A tyrosine near the N terminus of the target, a Burkholderia inclusion body protein, sits on a strand beside a stretch of leucine, valine and isoleucine side chains. An 86-residue helical minibinder lies across this surface and its neighbouring loops. All structures here are computed, and the effect of each substitution is deduced from the modelled interface rather than measured.

Target sequence (possibly one domain of the protein): MAIRYVLVVVNVSKALQEKNLAKYTYMIDSTGYVGVNGEGGNELLTTCKVKDTIQWTVTSINPGNDVSIAGINGQAVNSGMINVDHIPPGGVTSTQAYVAKAGTKVQYSMSLILDDSPPMSFDPFITATPRASEDESE

Starting binder sequence: NELKKIKKEANKLVQIFMKFVKLYKNRSDPKSRKEMKKVKKELKKELKKYEELSKKVSGKSKKYYQDLLKTFKEIFYAMIEEIDKQ

Backbone model:
């Protein structure tokens, strides 16, 4: 079982100025893969295995701005593919999810608070493969 | 104070790391590989500085900056391991 580390870098001032989080978000993970479109926009595909943990950490490229995670939702959560740790009101700067089920390129939504703004969101992807010793039929 | 120091170092580390990531994506280009060696050396140096600063921060801030450090390290070493396969 492994932890897959995802870094989310946001140009907070530009995202707020242009009201466009996806354009100013850069994502990369510890798999060394960034995908064709995965350079942060909204399309990083994180690859992992069932029973892995995914950890997201957010940071601002601008030293005078702040970013936090307001929530992780969407199909990967609704289907039970990932079980996200509770995120309290006001958000957190890092969070984890347990990978409970296999799936291929399943979308999730990450909501971020940029400084004191209402949350903004973007929609990356997860692929989780079964383990050889896993009984993951169905 | 310690919080100001690590916040400034974290931002510097983010800038250098993003430069390394861009070069990594273009690693088939010999010029990019040559520049990566220089940036890799700088990144290792700044990671050490950041790590030392992270030990001096307390409270909830310590967890954040140490989570960020771990994330940088894991991504950086995964990228280096991938390069070494070539």

Binder helix 1 runs past target L7, V9, Y26, I28 and the loop around I61. Helix 3 covers target Y5, L7, T57 and residues 28 to 30. Every substitution is in the binder, and each mutant is built on and compared with the baseline, the best design up to that point.

## Mutant 1: positions 14 and 64

With V14->I and Y64->K, predicted affinity decreases sharply. In the baseline, V14 on helix 1 touches target I61, while Y64 on helix 3 rests on target T57 and T93 and hydrogen bonds to the V58 backbone. The mutant has no reliable binding mode. Exchanging a broad ring for a flexible, charged chain seems the greater disruption, though the pair does not separate the two effects.

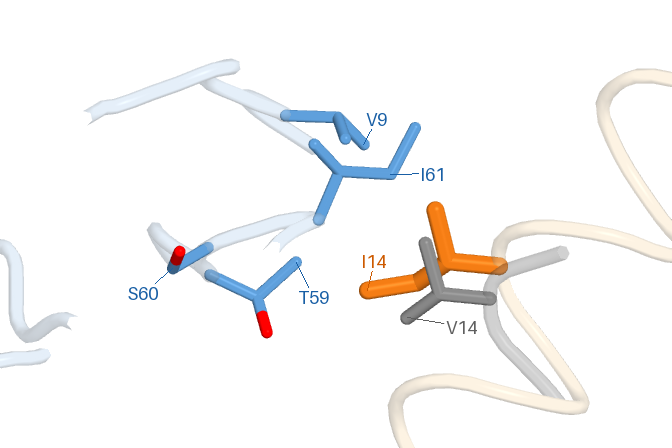
V14->I is overlaid on the baseline pose near target V9, T59 and I61, with the old side chain gray, the new one orange and target residues blue. Dashes in these pictures mark polar contacts in a single prediction; the text goes by what most predictions agree on, which may be fewer bonds.

## Mutant 2: positions 14 and 75

V14->L with I75->N brings a large decrease in predicted affinity. Baseline I75, on helix 3, fits against target L7, I28, D29 and S30, and the mutant cannot be placed with confidence. A polar amide would probably suit the leucine and isoleucine poorly, although the bulkier L14 may contribute.

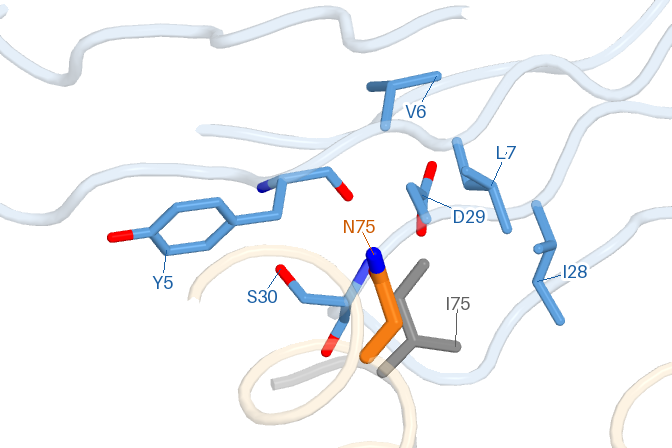
I75->N is overlaid on the baseline pose beside target L7, I28, D29 and S30.

## Mutant 3: positions 11 and 68

After N11->F and L68->K, predicted affinity decreases steeply. N11 on helix 1 normally hydrogen bonds to the target I61 backbone and touches P63, while L68 on helix 3 leans on target T57. No dependable complex emerges. Phenylalanine cannot make that bond, and lysine brings charge to a packing position, so either could be responsible.

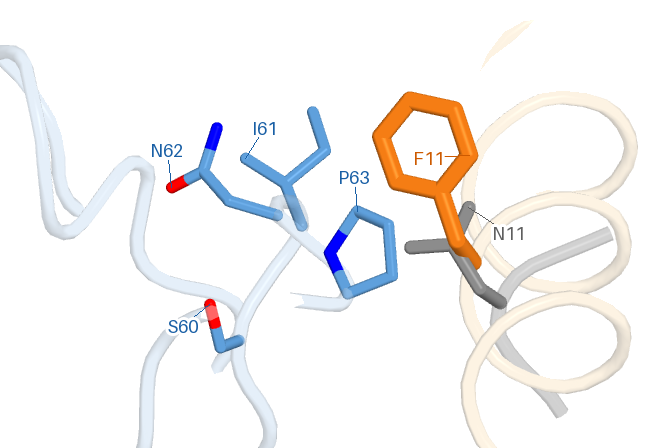
N11->F is shown with target S60, I61, N62 and P63.

## Mutant 4: positions 70 and 75

Combining K70->L and I75->L decreases predicted affinity. Both helix 3 positions keep their target partners: Y5 for residue 70, and L7, I28, D29 and S30 for residue 75. On helix 1, V21 gains target V34 while K25 loses target E39. The contacts offer no clear explanation, but hydrophobic side chains touching the same partners are evidently not enough.

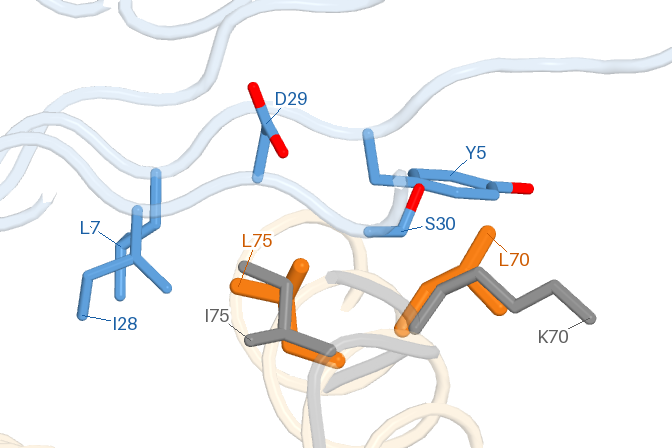
I75->L and K70->L are shown with target Y5, L7, I28, D29 and S30.

## Mutant 5: positions 67 and 70

The pair D67->T and K70->N causes predicted affinity to decrease greatly. On baseline helix 3, D67 hydrogen bonds to target S94 and K70 lies along target Y5. The mutant's position on the target is uncertain. Both replacements have less reach, which might weaken this edge of the interface, but neither is tested alone.

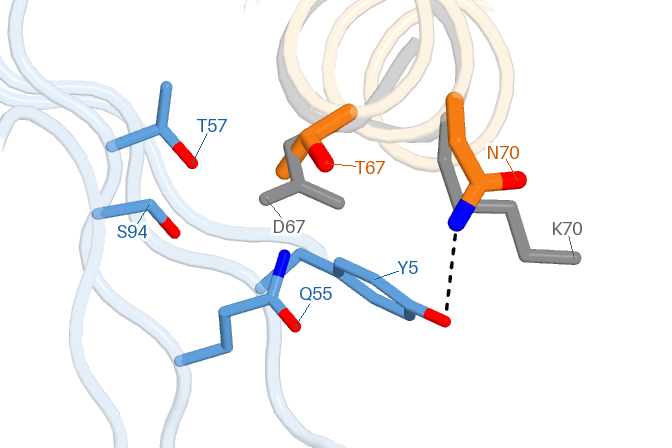
D67->T and K70->N are shown with target Y5, Q55, T57 and S94.

## Mutant 6: positions 64 and 75

Y64->S and I75->K together give a marked decrease in predicted affinity. Serine removes the ring that covers target T57 and T93, and lysine puts a charge where isoleucine meets target L7 and I28. The model finds no convincing arrangement, plausibly because helix 3 loses packing at two separate points.

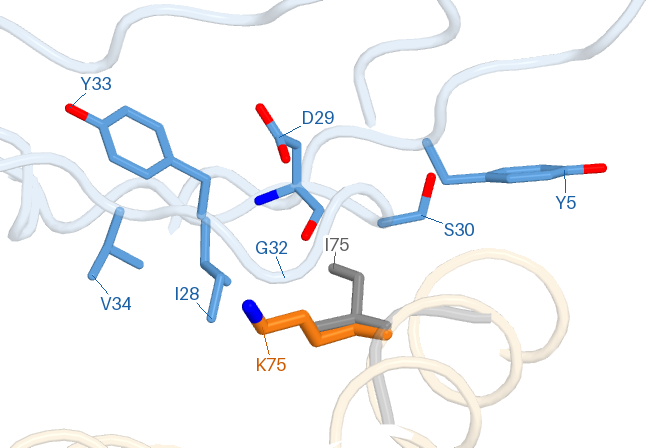
I75->K is overlaid on the baseline pose near target I28, D29, S30 and V34.

## Mutant 7: positions 18 and 21

With M18->L and V21->A, predicted affinity increases, and both substitutions enter the baseline. On helix 1, M18 touches target V9 and Y26, whereas L18 keeps only Y26. V21 rests on target Y26 and I28, whereas A21 merely grazes V34 and E39. Binder K7 also loses its salt bridge to target D66, and V14 leaves target I61.

These losses do not account for the gain. The more compact side chains may let the helix settle better, and both leucine and alanine favor helical structure.

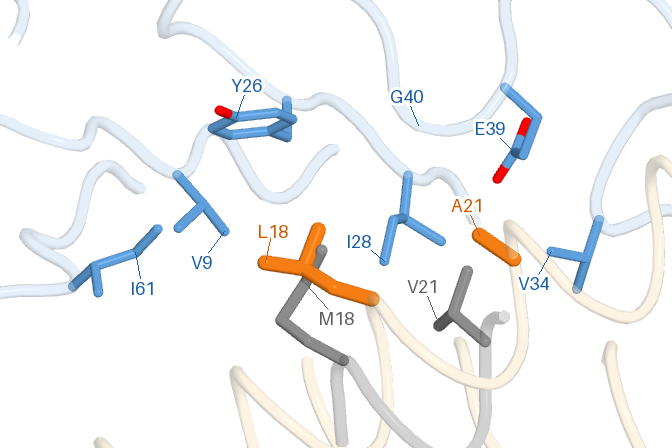
M18->L and V21->A are shown with target V9, Y26, I28, V34 and E39.

## Mutant 8: positions 18 and 67

Introducing L18->R and D67->E decreases predicted affinity by a wide margin. Baseline L18 sits against target Y26, and D67 touches and hydrogen bonds to target S94. No trustworthy pose is found. Arginine may be too long and too polar for the spot beside Y26, while glutamate keeps the charge of D67 but shifts its carboxylate.

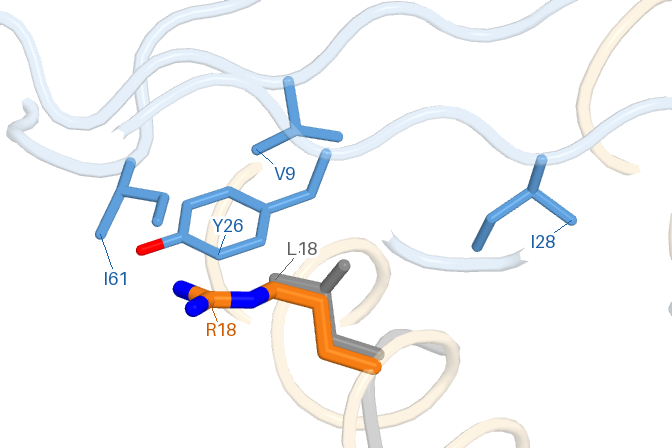
L18->R is overlaid on the baseline pose among target V9, Y26, I28 and I61.

## Mutant 9: positions 27 and 70

R27->Y plus K70->L leads to a severe decrease in predicted affinity. R27, in a binder loop, has no consistent target partner, while K70 lies on target Y5. The mutant's placement is unresolved. Both mutants carrying L70 have now fared poorly, hinting that this position prefers a polar tip, although an indirect effect of the loop remains possible.

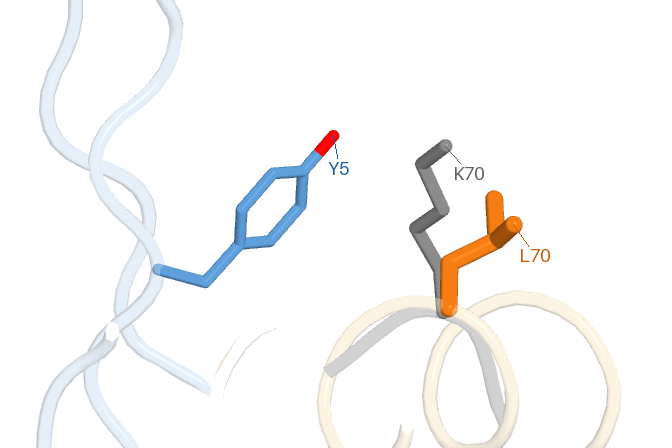
K70->L is overlaid on the baseline pose next to target Y5.

## Mutant 10: positions 25 and 71

When K25->V accompanies T71->F, predicted affinity decreases drastically. K25 on helix 1 only brushes target E39, but T71 on helix 3 nestles against target Y5 and L7. The mutant does not dock reliably. A phenyl ring may not fit the space that threonine occupies, though a β-branched valine could also unsettle helix 1.

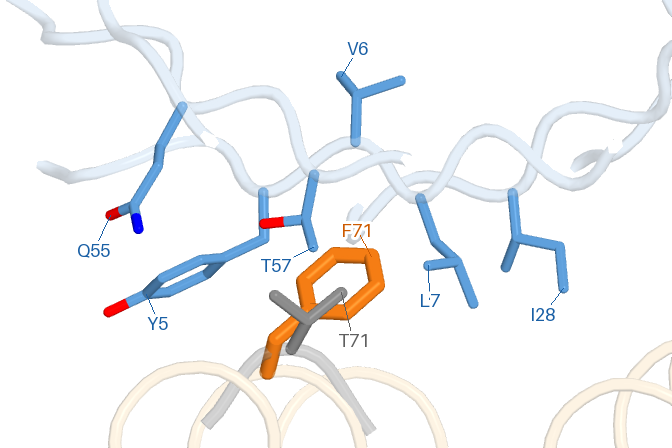
T71->F is shown with target Y5, L7, Q55 and T57.

## Mutant 11: positions 17 and 27

F17->L and R27->L produce a large decrease in predicted affinity. On helix 1, L17 engages target I28, which baseline F17 only skims, and residue 27 has no stable contact in either form. On helix 3, however, D67 loses its hydrogen bond to target S94 and I75 parts from target S30. A small local gain may thus come with a shift that loosens the other helix.

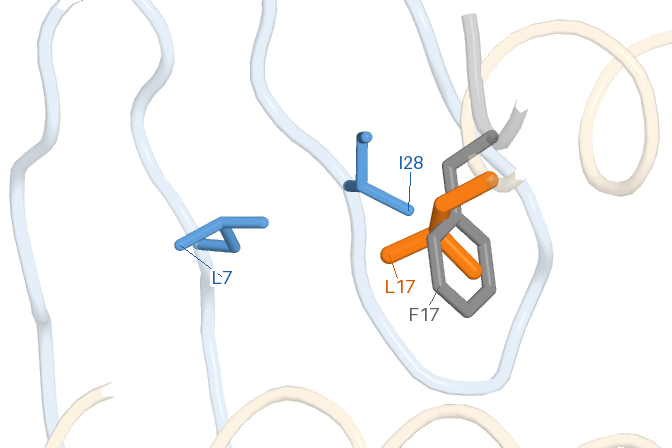
F17->L is shown with target L7 and I28.

## Mutant 12: positions 22 and 82

Making K22->E and E82->N increases predicted affinity, and this mutant becomes the baseline. Residue 22 on helix 1 has no lasting target contact before or after. Near the end of helix 3, E82 touches target Y33, while N82 keeps that contact, also touches G32 and hydrogen bonds to its backbone. An amide can donate a hydrogen bond where a carboxylate cannot, which may help, but a contribution from the charge reversal at 22 cannot be excluded.

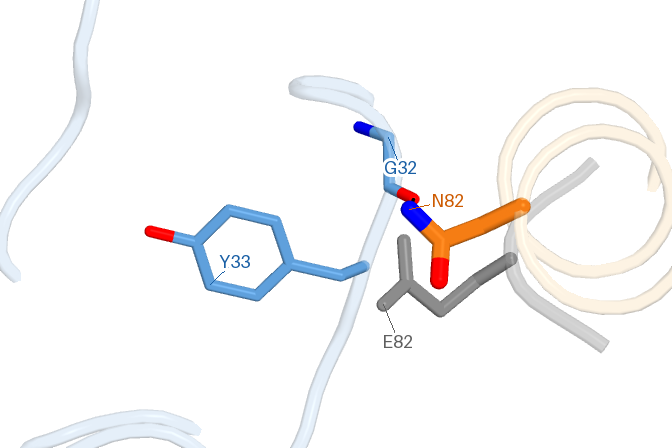
E82->N is shown with target G32 and Y33.

## Mutant 13: positions 71 and 82

Following T71->I and N82->A, predicted affinity decreases strongly. Isoleucine adds bulk and removes a hydroxyl beside target Y5 and L7, and alanine gives up the bond to the target G32 backbone. The bound arrangement becomes uncertain. Together with mutant 10, this suggests that position 71 suits a small side chain, though both tests include a second substitution.

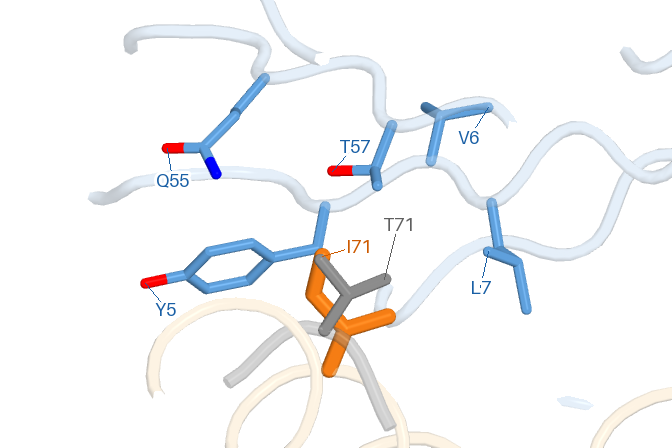
T71->I is shown with target Y5, L7, Q55 and T57.

## Mutant 14: positions 1 and 67

N1->S with D67->I leaves predicted affinity about the same, so the baseline stands. Residue 1 makes no regular target contact, and I67 replaces the hydrogen bond to target S94 with simple packing. Binder Y24 gains a bond to the target V34 backbone and M79 reaches target Y33, while L68 loses target T57. The S94 bond therefore appears replaceable here, so its loss alone is unlikely to explain the earlier decreases.

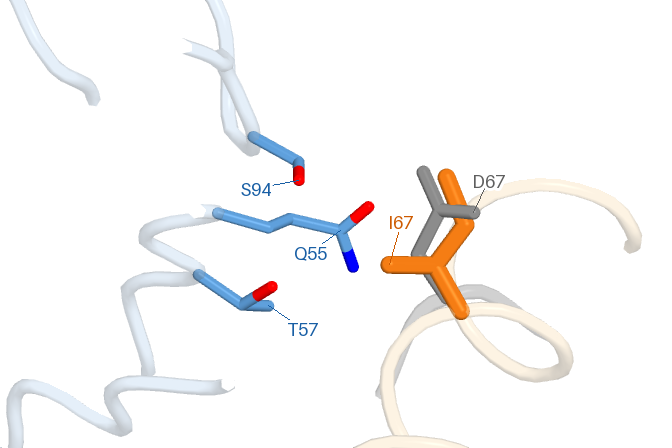
D67->I is shown with target Q55, T57 and S94.

## Mutant 15: positions 70 and 74

With K70->N and E74->Y, predicted affinity is essentially unchanged, and neither is kept. Both helix 3 positions stay against target Y5, and binder M79 picks up target Y33. An extra aromatic ring brings no evident net benefit. N70 is tolerated in this setting, which points to T67 or the different background as the difficulty in mutant 5.

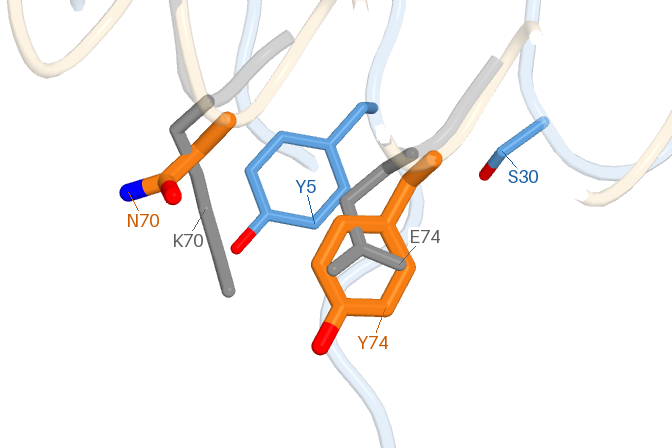
E74->Y and K70->N are shown with target Y5 and S30.

## Mutant 16: positions 70 and 72

K70->E and F72->L yield an increase in predicted affinity, and both are carried forward. E70 keeps the packing on target Y5 and adds a hydrogen bond to it, as suits a carboxylate near a tyrosine hydroxyl. L72 scarcely reaches target L7, on which F72 rests in the old baseline.

On helix 1, F17 now meets target L7 and I28 and V14 meets target T59, while Y64 on helix 3 loses its bond to the target V58 backbone. The smaller L72 may make room for F17, so the gain could reflect repacking, the new bond or both.

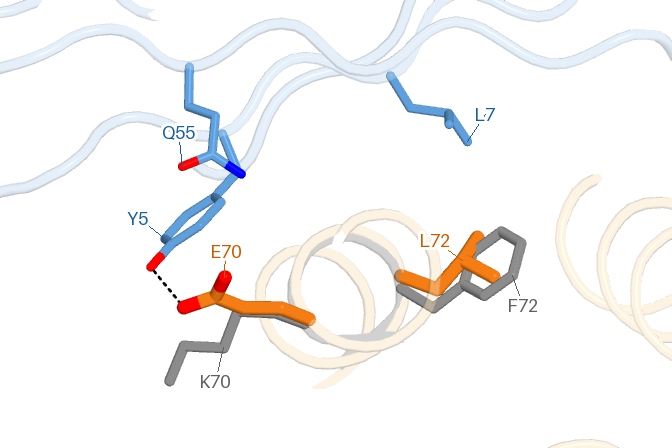
K70->E and F72->L are shown with target Y5, L7 and Q55.

## Mutant 17: positions 27 and 79

Pairing R27->A with M79->Q decreases predicted affinity. The loop loses its faint contact with target V34, while Q79 on helix 3 grazes target V34 as well as the I28 that M79 brushes. Binder I75 no longer meets target L7. A polar amide at the rim of this hydrophobic patch may disturb packing, although every mutant lacking R27 has also done worse.

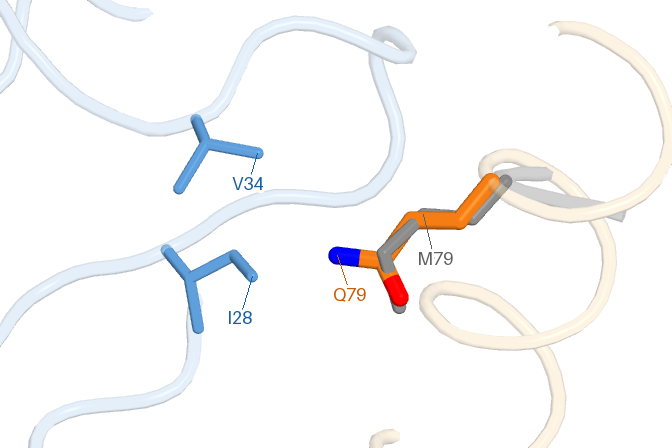
M79->Q is shown with target I28 and V34.

## Mutant 18: positions 11 and 14

After N11->Q and V14->I, predicted affinity holds roughly steady, and the baseline is retained. Residue 11 still touches target P63, and residue 14 still touches target V9 and T59. Each grows by one carbon without changing character. The tolerance of I14 suggests that Y64->K is the main problem in mutant 1, although the backgrounds differ.

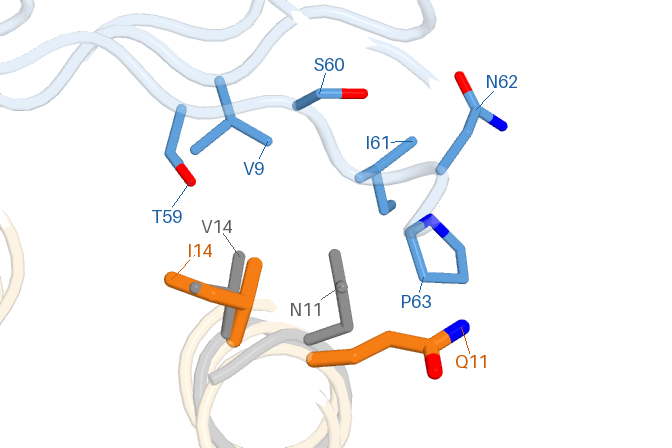
V14->I and N11->Q are shown with target V9, T59, I61 and P63.

## Mutant 19: positions 7 and 18

K7->R and L18->F result in a steep decrease in predicted affinity. In the current baseline, K7 on helix 1 forms a salt bridge with target D66 and bonds to the P63 backbone, while L18 sits between target V9 and Y26. The mutant has no well-defined pose. Arginine preserves the charge, so crowding by phenylalanine seems the likelier cause, consistent with the other bulky replacement at 18 in mutant 8.

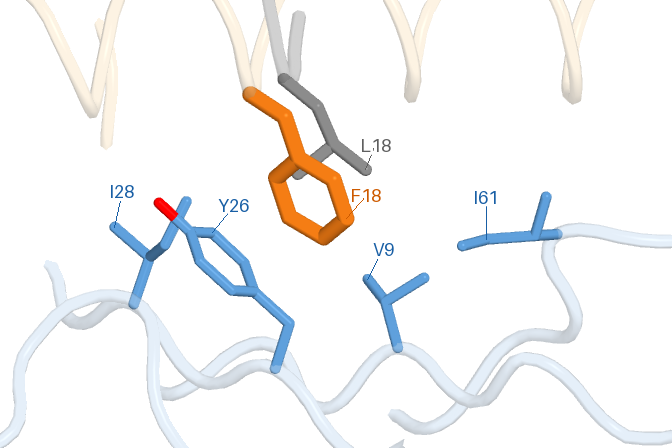
L18->F is shown with target V9, Y26, I28 and I61.

## The resulting design

The best design overall is mutant 16, which carries M18->L, V21->A, K22->E, K70->E, F72->L and E82->N. Its predicted affinity is far higher than that of the starting binder, and its interface is modelled with confidence. In this complex E22 touches and hydrogen bonds to target Y26, and Y64 bonds to target T59, whereas N82 is no longer among the main contacts.

Final binder sequence: NELKKIKKEANKLVQIFLKFAELYKNRSDPKSRKEMKKVKKELKKELKKYEELSKKVSGKSKKYYQDLLETLKEIFYAMIENIDKQ

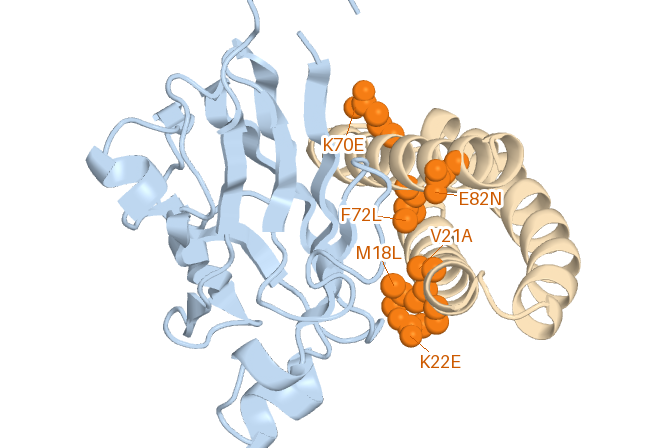
The final complex is shown with the target pale blue, the binder pale orange and the side chains that differ from the start as orange spheres.

## What the predictions favor

The predictions favor close, moderately sized hydrophobic packing on the target's strands, bordered by polar contacts. Because all substitutions come in pairs, each positional preference is an inference.

On binder helix 3, the favored residues are an aromatic Y64 over target T93 and T59, L68 on T57 and T59, a small T71 that meets Y5 and L7 and bonds to T57, and I75 across L7 and I28 to S30. Beside target Y5, glutamate at 70 supplies a hydrogen bond. On helix 1, the predictions favor valine or isoleucine at 14 near target V9, phenylalanine at 17 on L7 and I28, leucine at 18 between V9 and Y26, and lysine at 7 facing D66. Compact residues at 21 and 72 accompany the gains, while positions 11, 67 and 74 allow some variation.

The changes to avoid, on this evidence, are added bulk at 18 or 71, polar or charged residues at 68 or 75, loss of the ring at 64, leucine at 17 or 70, and replacement of R27.